Researcher: The target is an HU family DNA-binding protein from Streptomyces, with this sequence: MKKPTPIDARLTTTRLIAVVAADCGIPFPKAHEVVMATFDVIARAAAAGHDVAVTNFGTWLSSTAASRKARNPTNDKPVLVPAHQRVRFRVSPHLMDAVRRRDPEATIRKAPKGSKSPAAAATTTPAAE

The starting design is a 63-residue minibinder: SNYEESKRMIGILKRLAKQLFAESDEVAARNGKSPEGKRRIEELDQEIMRVMMMIYDEEMKLQ

The two are predicted to dock like this:
Amino acid sequence: MKKPTPIDARLTTTRLIAVVAADCGIPFPKAHEVVMATFDVIARAAAAGHDVAVTNFGTWLSSTAASRKARNPTNDKPVLVPAHQRVRFRVSPHLMDAVRRRDPEATIRKAPKGSKSPAAAATTTPAAE
Amino acid sequence: SNYEESKRMIGILKRLAKQLFAESDEVAARNGKSPEGKRRIEELDQEIMRVMMMIYDEEMKLQ
């Protein structure tokens, strides 16, 4: 199995695209097109009020927060927080486990089918799916 | 331009990309939270994007 490109610094958009191009063995312009399109689709879904779930990675949740009463911490007076649109990201347990382990080869892909492991043969779906 | 000229240009462009990435990391470390630092990082990211496209174009000449 090919080793993924090591990540040793913060990733800007261009550096992220360069890593994808290297890992996939595709030209940089193609990686640029696909990566940007992926995030464009997520943005459009969220703007339309729809969730986007990516297995083993997480879910972008698009919602409307209801109005609520709160207290101004400065003067302890009640204030109304009006209803508003919001989006947030919920990390999958699979991704959180990889982060906890500091796994340099973290992946959201499924284990190869047909392994000789008795656990893999006994399950129809990997637990992290 | 010939095969050797394209190989030379690719080397120059790769060195430039490396320098621009290093500058971006420097700005992030020193000034990454300020509006000016964020703007500079974005400018560098756009320039690096152009350089990466140029590297691809030169590599196609070697095909």

How does it sit on the target?

Modeller: Every structure and outcome here is a computed prediction, and none is an experimental measurement. The binder uses two helices. On helix 1, F21 rests against target R15, D25 forms a salt bridge with that arginine, and A28 lies against target R10. On helix 2, D45 hydrogen-bonds to target T12 and T14, and I48 touches T14. Further along, binder M49, M52, M53 and Y56 cover a patch made of target P27, F28, P29 and H32.

Researcher: Rate D45G as positive, negative or null for affinity.

Modeller: Strongly negative, by prediction. Binder D45 hydrogen-bonds to target T12 and T14, including the backbone of T14. Glycine removes the carboxylate and also tends to loosen a helix. The variant has no reliable placement on the target.

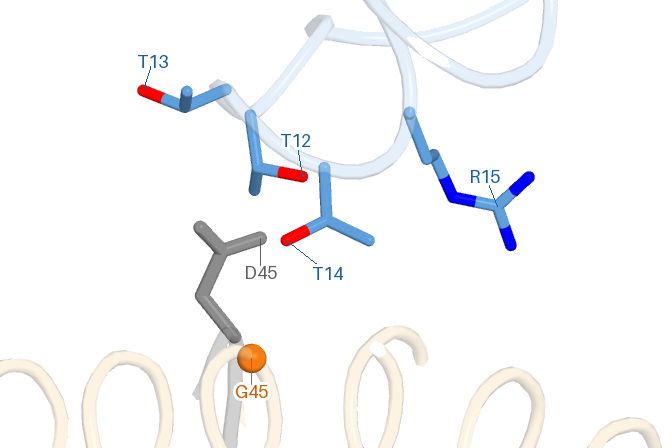
Binder D45G near target T12, T14 and R15, with the old side chain in gray, the new residue in orange and target residues in blue. Only one of the repeated predictions is pictured each time, with dashes for its possible hydrogen bonds; the text follows the consensus of the predictions, so the two can differ.

Researcher: Does D25F leave binding unchanged?

Modeller: No, predicted binding drops sharply. Phenylalanine has no charge to pair with target R15, and the binder no longer settles into a clear position. Losing the salt bridge is the likely cause.

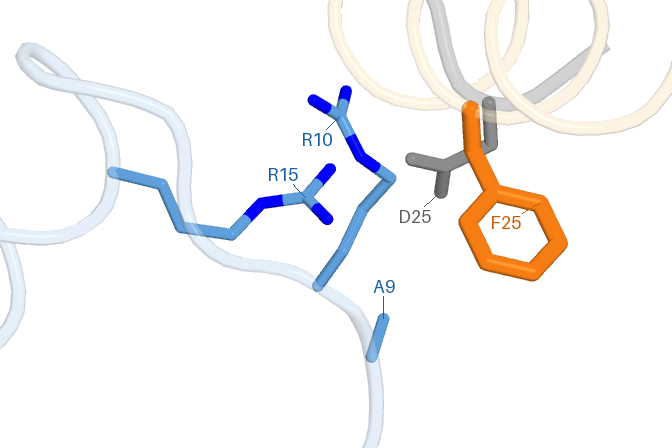
Binder D25F near target A9, R10 and R15, with the variant laid onto the earlier design's pose.

Researcher: Does the D45H variant still hold onto the target as well as the starting design?

Modeller: No, it is predicted to hold on far less well, and its bound arrangement is uncertain. Histidine can form hydrogen bonds, but its bulkier, mostly neutral ring probably cannot reproduce the fit of aspartate against target T12 and T14.

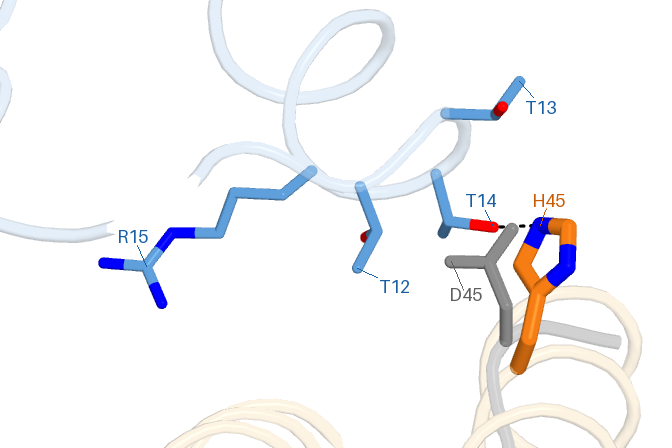
Binder D45H beside target T12, T13, T14 and R15.

Researcher: Evaluate the effect of D25Y on affinity for the target.

Modeller: Computed affinity decreases greatly, and no dependable complex emerges. Tyrosine offers a hydroxyl that phenylalanine lacks, but that seems no replacement for a negative charge facing target R15. The starting design remains the best design so far.

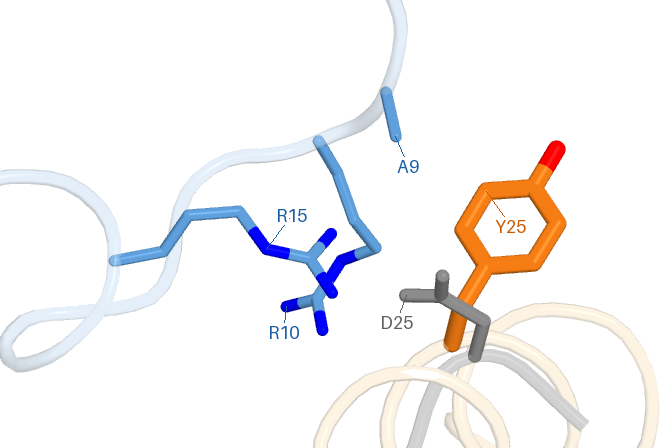
Binder D25Y superimposed on the earlier design's pose, near target A9, R10 and R15.

Researcher: I'm worried F21M/Y56H might wreck binding. Should I be?

Modeller: No, the pair is predicted to enhance it. On helix 1, M21 lies against target R15 as phenylalanine did. On helix 2, H56 keeps tyrosine's contact with target P29 but gives up P27. Flexible methionine may suit the arginine's long side chain, but the contacts don't explain the gain, and neither substitution can be credited alone. Both are carried forward.

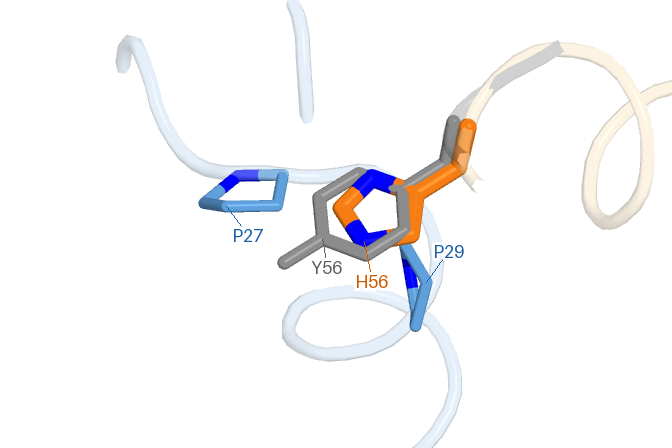
Binder Y56H next to target P27 and P29.

Researcher: On that background, is D25W positive, negative or null for affinity?

Modeller: Negative, and the predicted loss is large. Tryptophan removes the salt bridge to target R15, leaving no trustworthy binding position. Like phenylalanine and tyrosine, it adds bulk while removing charge, so both effects may contribute.

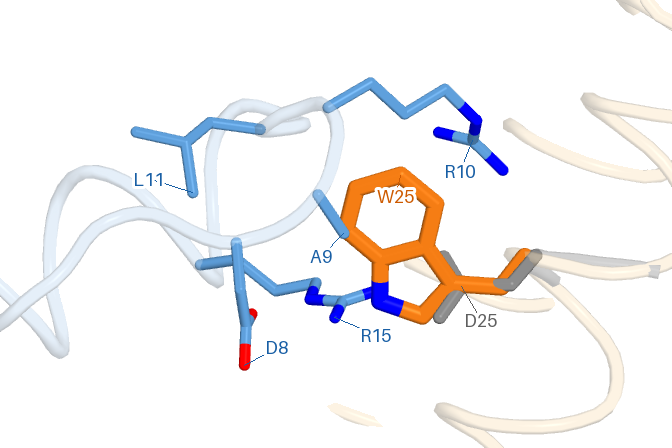
Binder D25W overlaid on the earlier design's pose, with target D8 through L11 and R15.

Researcher: Does A28Q leave binding unchanged?

Modeller: Yes, essentially unchanged in the prediction. Alanine on helix 1 sits against R10 in a target loop, whereas glutamine only grazes it. That suggests this contact contributes little. A28 stays.

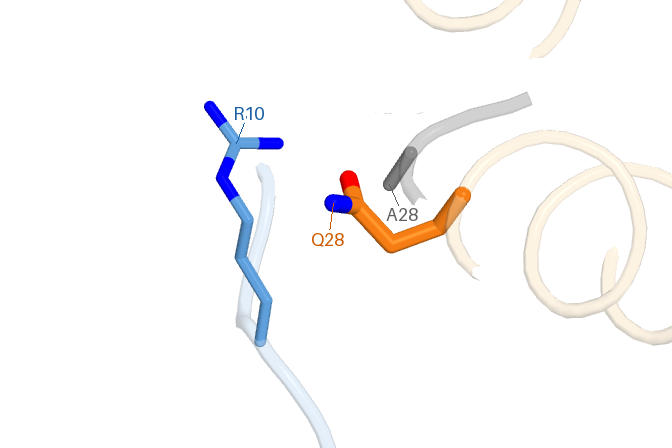
Binder A28Q beside target R10.

Researcher: Does A28Y/I41Y hold on as well as the best design so far?

Modeller: No, its modelled grip is weaker. Y28 still lies against target R10. On helix 2, I41 only brushes target R10 and T12, while Y41 presses against R10 and hydrogen-bonds to it. These added contacts don't account for a loss. Two large rings around one arginine might be awkward, but their effects can't be separated, and neither is kept.

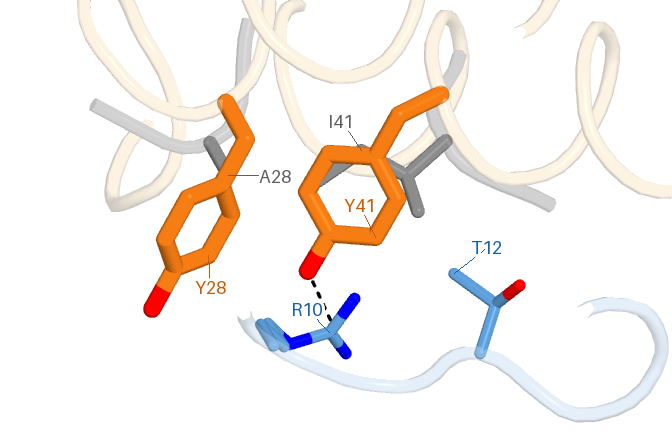
Binder A28Y/I41Y with target R10 and T12.

Researcher: What is the effect of M49D on affinity?

Modeller: Predicted affinity falls steeply. Binder M49 reaches from helix 2 to target T14, F28 and H32, linking the threonine site to the aromatic patch. With aspartate, no convincing bound structure appears. A short, charged side chain probably leaves that space unfilled and is costly to bury.

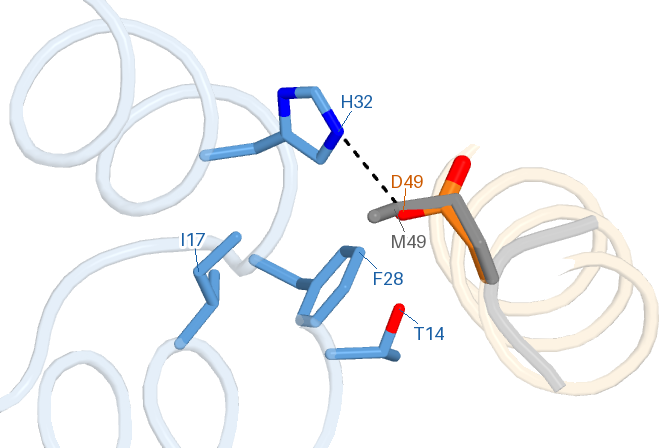
Binder M49D among target T14, I17, F28 and H32.

Researcher: Should I worry that M53Y might spoil binding?

Modeller: No, it is expected to strengthen it. Tyrosine on helix 2 keeps methionine's contacts with target F28, P29 and H32 and adds a hydrogen bond to H32. An aromatic ring with a polar tip plausibly suits this cluster of rings. M53Y joins F21M/Y56H in the best design so far.

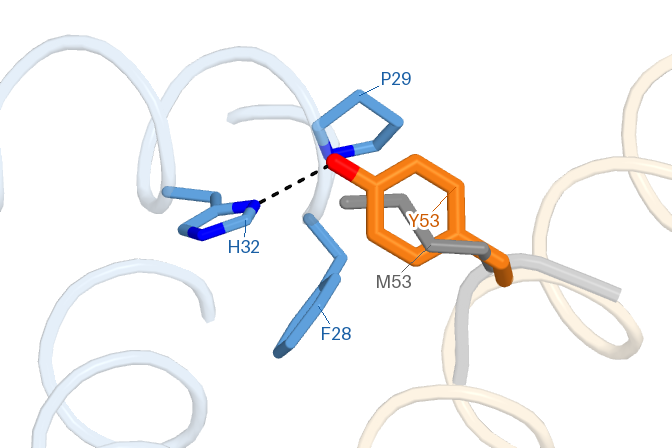
Binder M53Y against target F28, P29 and H32.

Researcher: Rate M21Y as positive, negative or null.

Modeller: Most likely null for predicted affinity. Tyrosine rests on target R15 just as methionine does. Nearby, binder S24 gains hydrogen bonds to target R10, and binder D25 gains a salt bridge with it. These bring no net benefit, perhaps because water already serves those polar groups about as well. M21 stays.

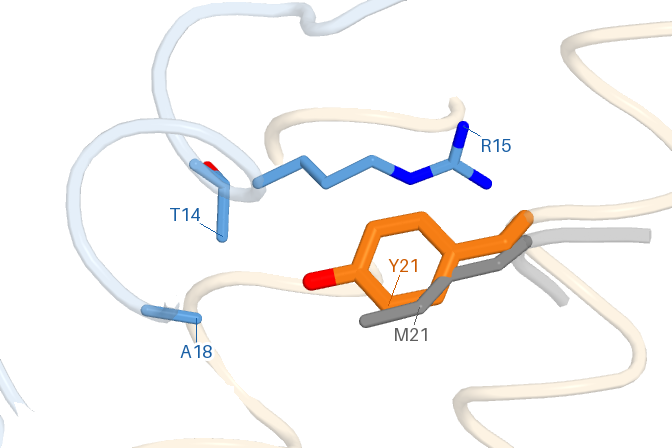
Binder M21Y near target T14, R15 and A18.

Researcher: Does I48L leave binding as it is?

Modeller: No, computed binding goes up. Isoleucine on helix 2 touches target T14, while leucine reaches both T14 and R15. Leucine branches further from the backbone, which may improve the fit, and it generally favors helices more. The gain comes even though binder A28 loses its contact with target R10. I48L is carried forward.

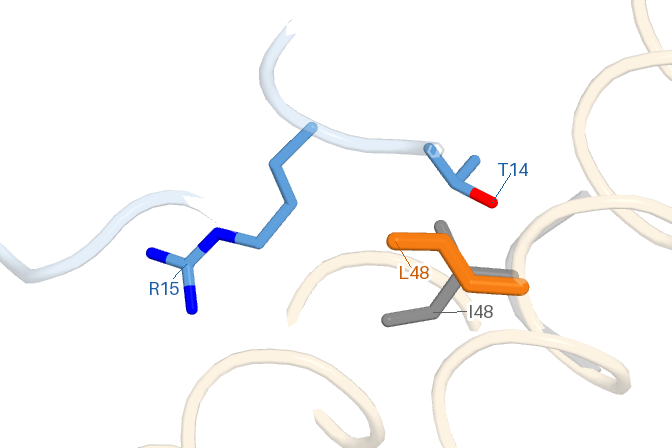
Binder I48L beside target T14 and R15.

Researcher: Does the M49Y variant still hold onto the target as well as before?

Modeller: No, it is predicted to hold on much less well. Tyrosine still meets target T14, F28 and H32, but neighboring binder Y53 loses both its packing and its hydrogen bond with H32. The bigger ring seems to fit at the expense of the residue one helical turn away.

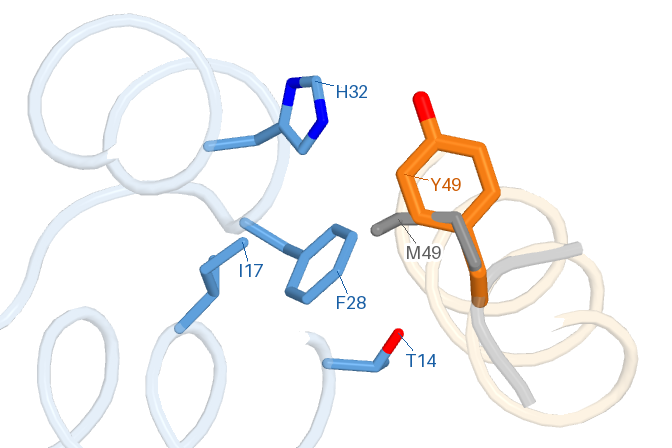
Binder M49Y with target T14, I17, F28 and H32.

Researcher: Evaluate the effect of A29K on affinity.

Modeller: There is no discernible effect in the prediction. Neither alanine nor lysine at this helix 1 position makes lasting contact with the target, so the added charge apparently has no partner there. A29 is retained.

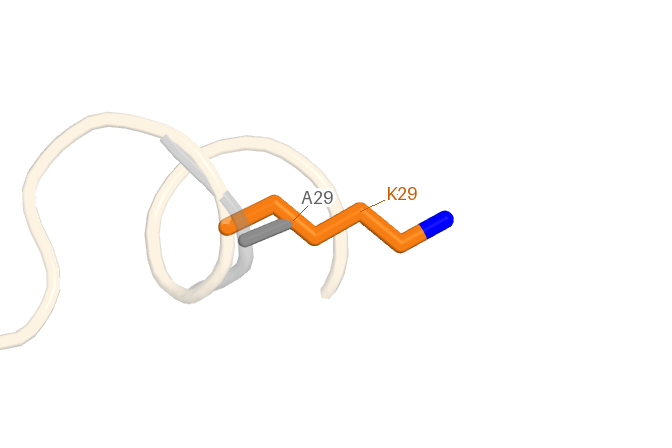
Binder A29K, with no target residue close enough to be drawn.

Researcher: I'm concerned that D25W/M49T might damage binding. Should I be?

Modeller: Yes, binding is predicted to worsen greatly. W25 loses the salt bridge to target R15 and only skims A9 and R10. T49 hydrogen-bonds to target T14 but lacks methionine's reach to F28 and H32. D25W alone is already very damaging on an earlier background, so the share due to threonine is unclear.

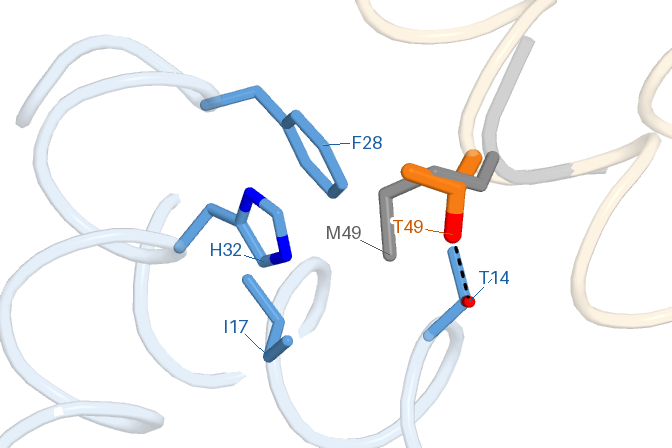
Binder M49T near target T14, I17, F28 and H32.

Researcher: Would you rate R39K as positive, negative or null?

Modeller: Null, as far as the prediction goes. This swaps one positive side chain for another on helix 2, and neither engages the target consistently. R39 stays in the best design so far.

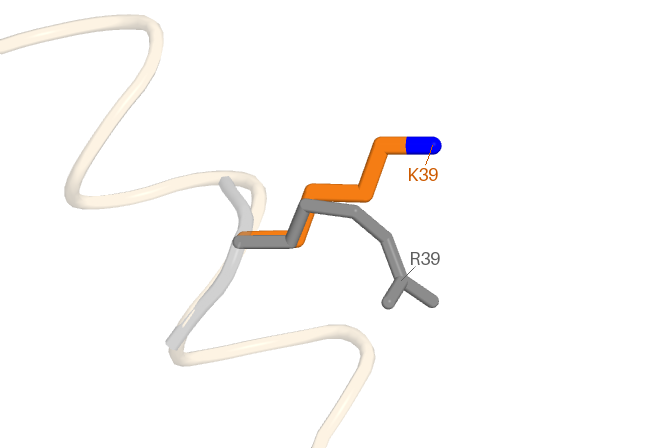
Binder R39K, with no target residue near enough to show.

Researcher: Is binding unchanged by I41Y/M49L?

Modeller: No, modelled binding goes down. Y41 rests against target R10, which isoleucine hardly reaches, and L49 meets target T14, F28 and H32 as methionine does. The contacts offer no clear cause. I41Y also appears in the weaker A28Y/I41Y variant, which makes it a suspect, but neither pair isolates it.

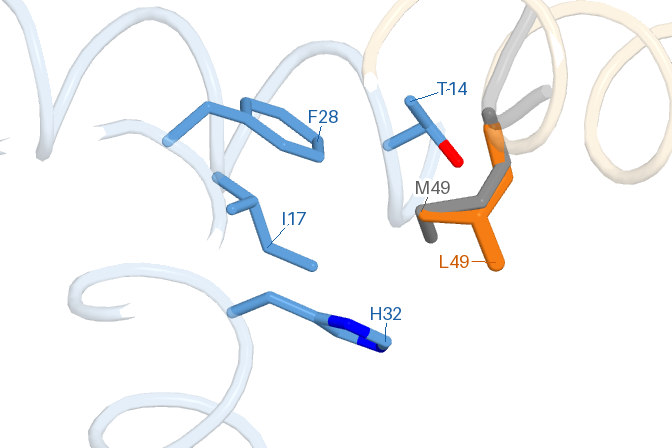
Binder M49L among target T14, I17, F28 and H32.

Researcher: Does D45L/L48K keep as good a hold on the target?

Modeller: No, its predicted hold is far weaker, with no well-defined complex. Leucine cannot make the side-chain hydrogen bonds of D45 to target T12 and T14, and lysine puts a positive charge where L48 lies against target R15. Either could hurt, though the single substitutions at binder position 45 suggest that losing aspartate would be enough.

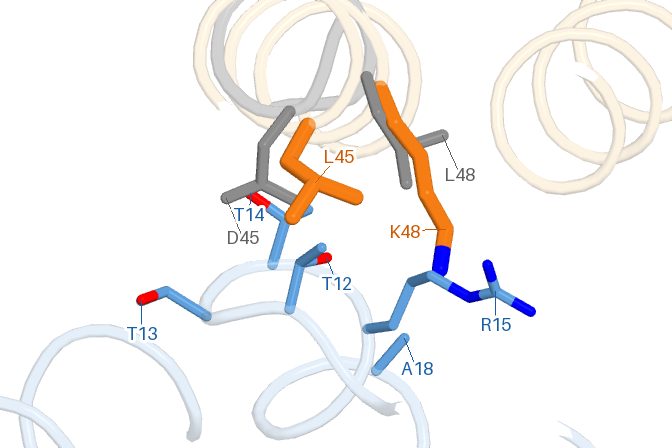
Binder D45L/L48K laid onto the earlier design's pose, near target T12, T14, R15 and A18.

Researcher: How does M49I affect affinity?

Modeller: Predicted affinity decreases, so M49 stays. Isoleucine still touches target T14, F28 and H32, and binder A28 regains its contact with target R10, so the contacts alone don't explain the loss. My inference is that unbranched, flexible methionine fits this space more closely than a stiffer side chain of similar size.

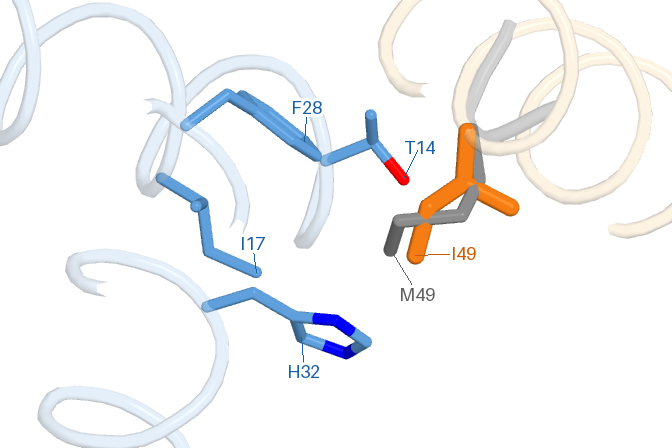
Binder M49I beside target T14, I17, F28 and H32.

Researcher: Which design is best overall?

Modeller: The one carrying F21M/I48L/M53Y/Y56H. It is predicted to bind far better than the starting design, and its interface is modelled with confidence. Its sequence is: SNYEESKRMIGILKRLAKQLMAESDEVAARNGKSPEGKRRIEELDQELMRVMYMIHDEEMKLQ

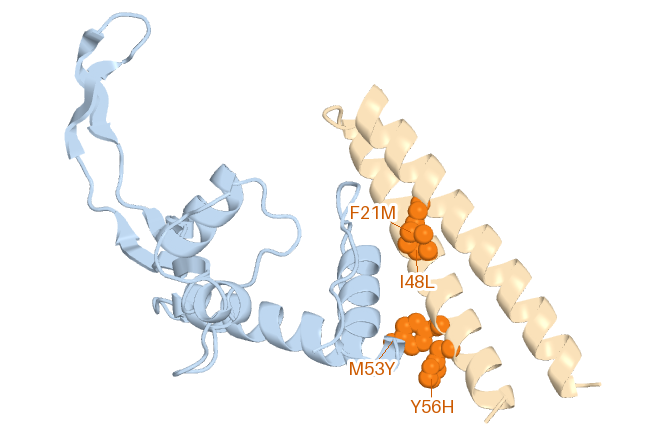
The whole final complex, with the target in pale blue, the binder in pale orange and the F21M/I48L/M53Y/Y56H side chains as orange spheres.

Researcher: What does this target want from a binder?

Modeller: The predictions favor two aspartates as polar anchors: binder D25 paired with target R15, and binder D45 hydrogen-bonded to target T12 and T14. They also favor a flexible, nonpolar methionine at binder position 49, spanning target T14, F28 and H32.

Around those, they prefer leucine at binder position 48, reaching target T14 and R15, and tyrosine at 53, covering target F28, P29 and H32 with a hydrogen bond to the histidine. Binder M21 and H56, against target R15 and P29 respectively, are favored as a pair, although tyrosine serves about as well at 21. Binder M52 lies on target F28, but no variant tests it. Glutamine at binder position 28 and lysine at 29 or 39 make little difference.

The predictions argue against aromatic rings at binder position 25, giving up the aspartate at 45, and charged, bulky or beta-branched residues at 49. They also disfavor tyrosines at 28 and 41 together. Extra contacts with target R10 bring no predicted gain in these variants, whereas a close fit around target T14, R15 and the F28, P29 and H32 patch does.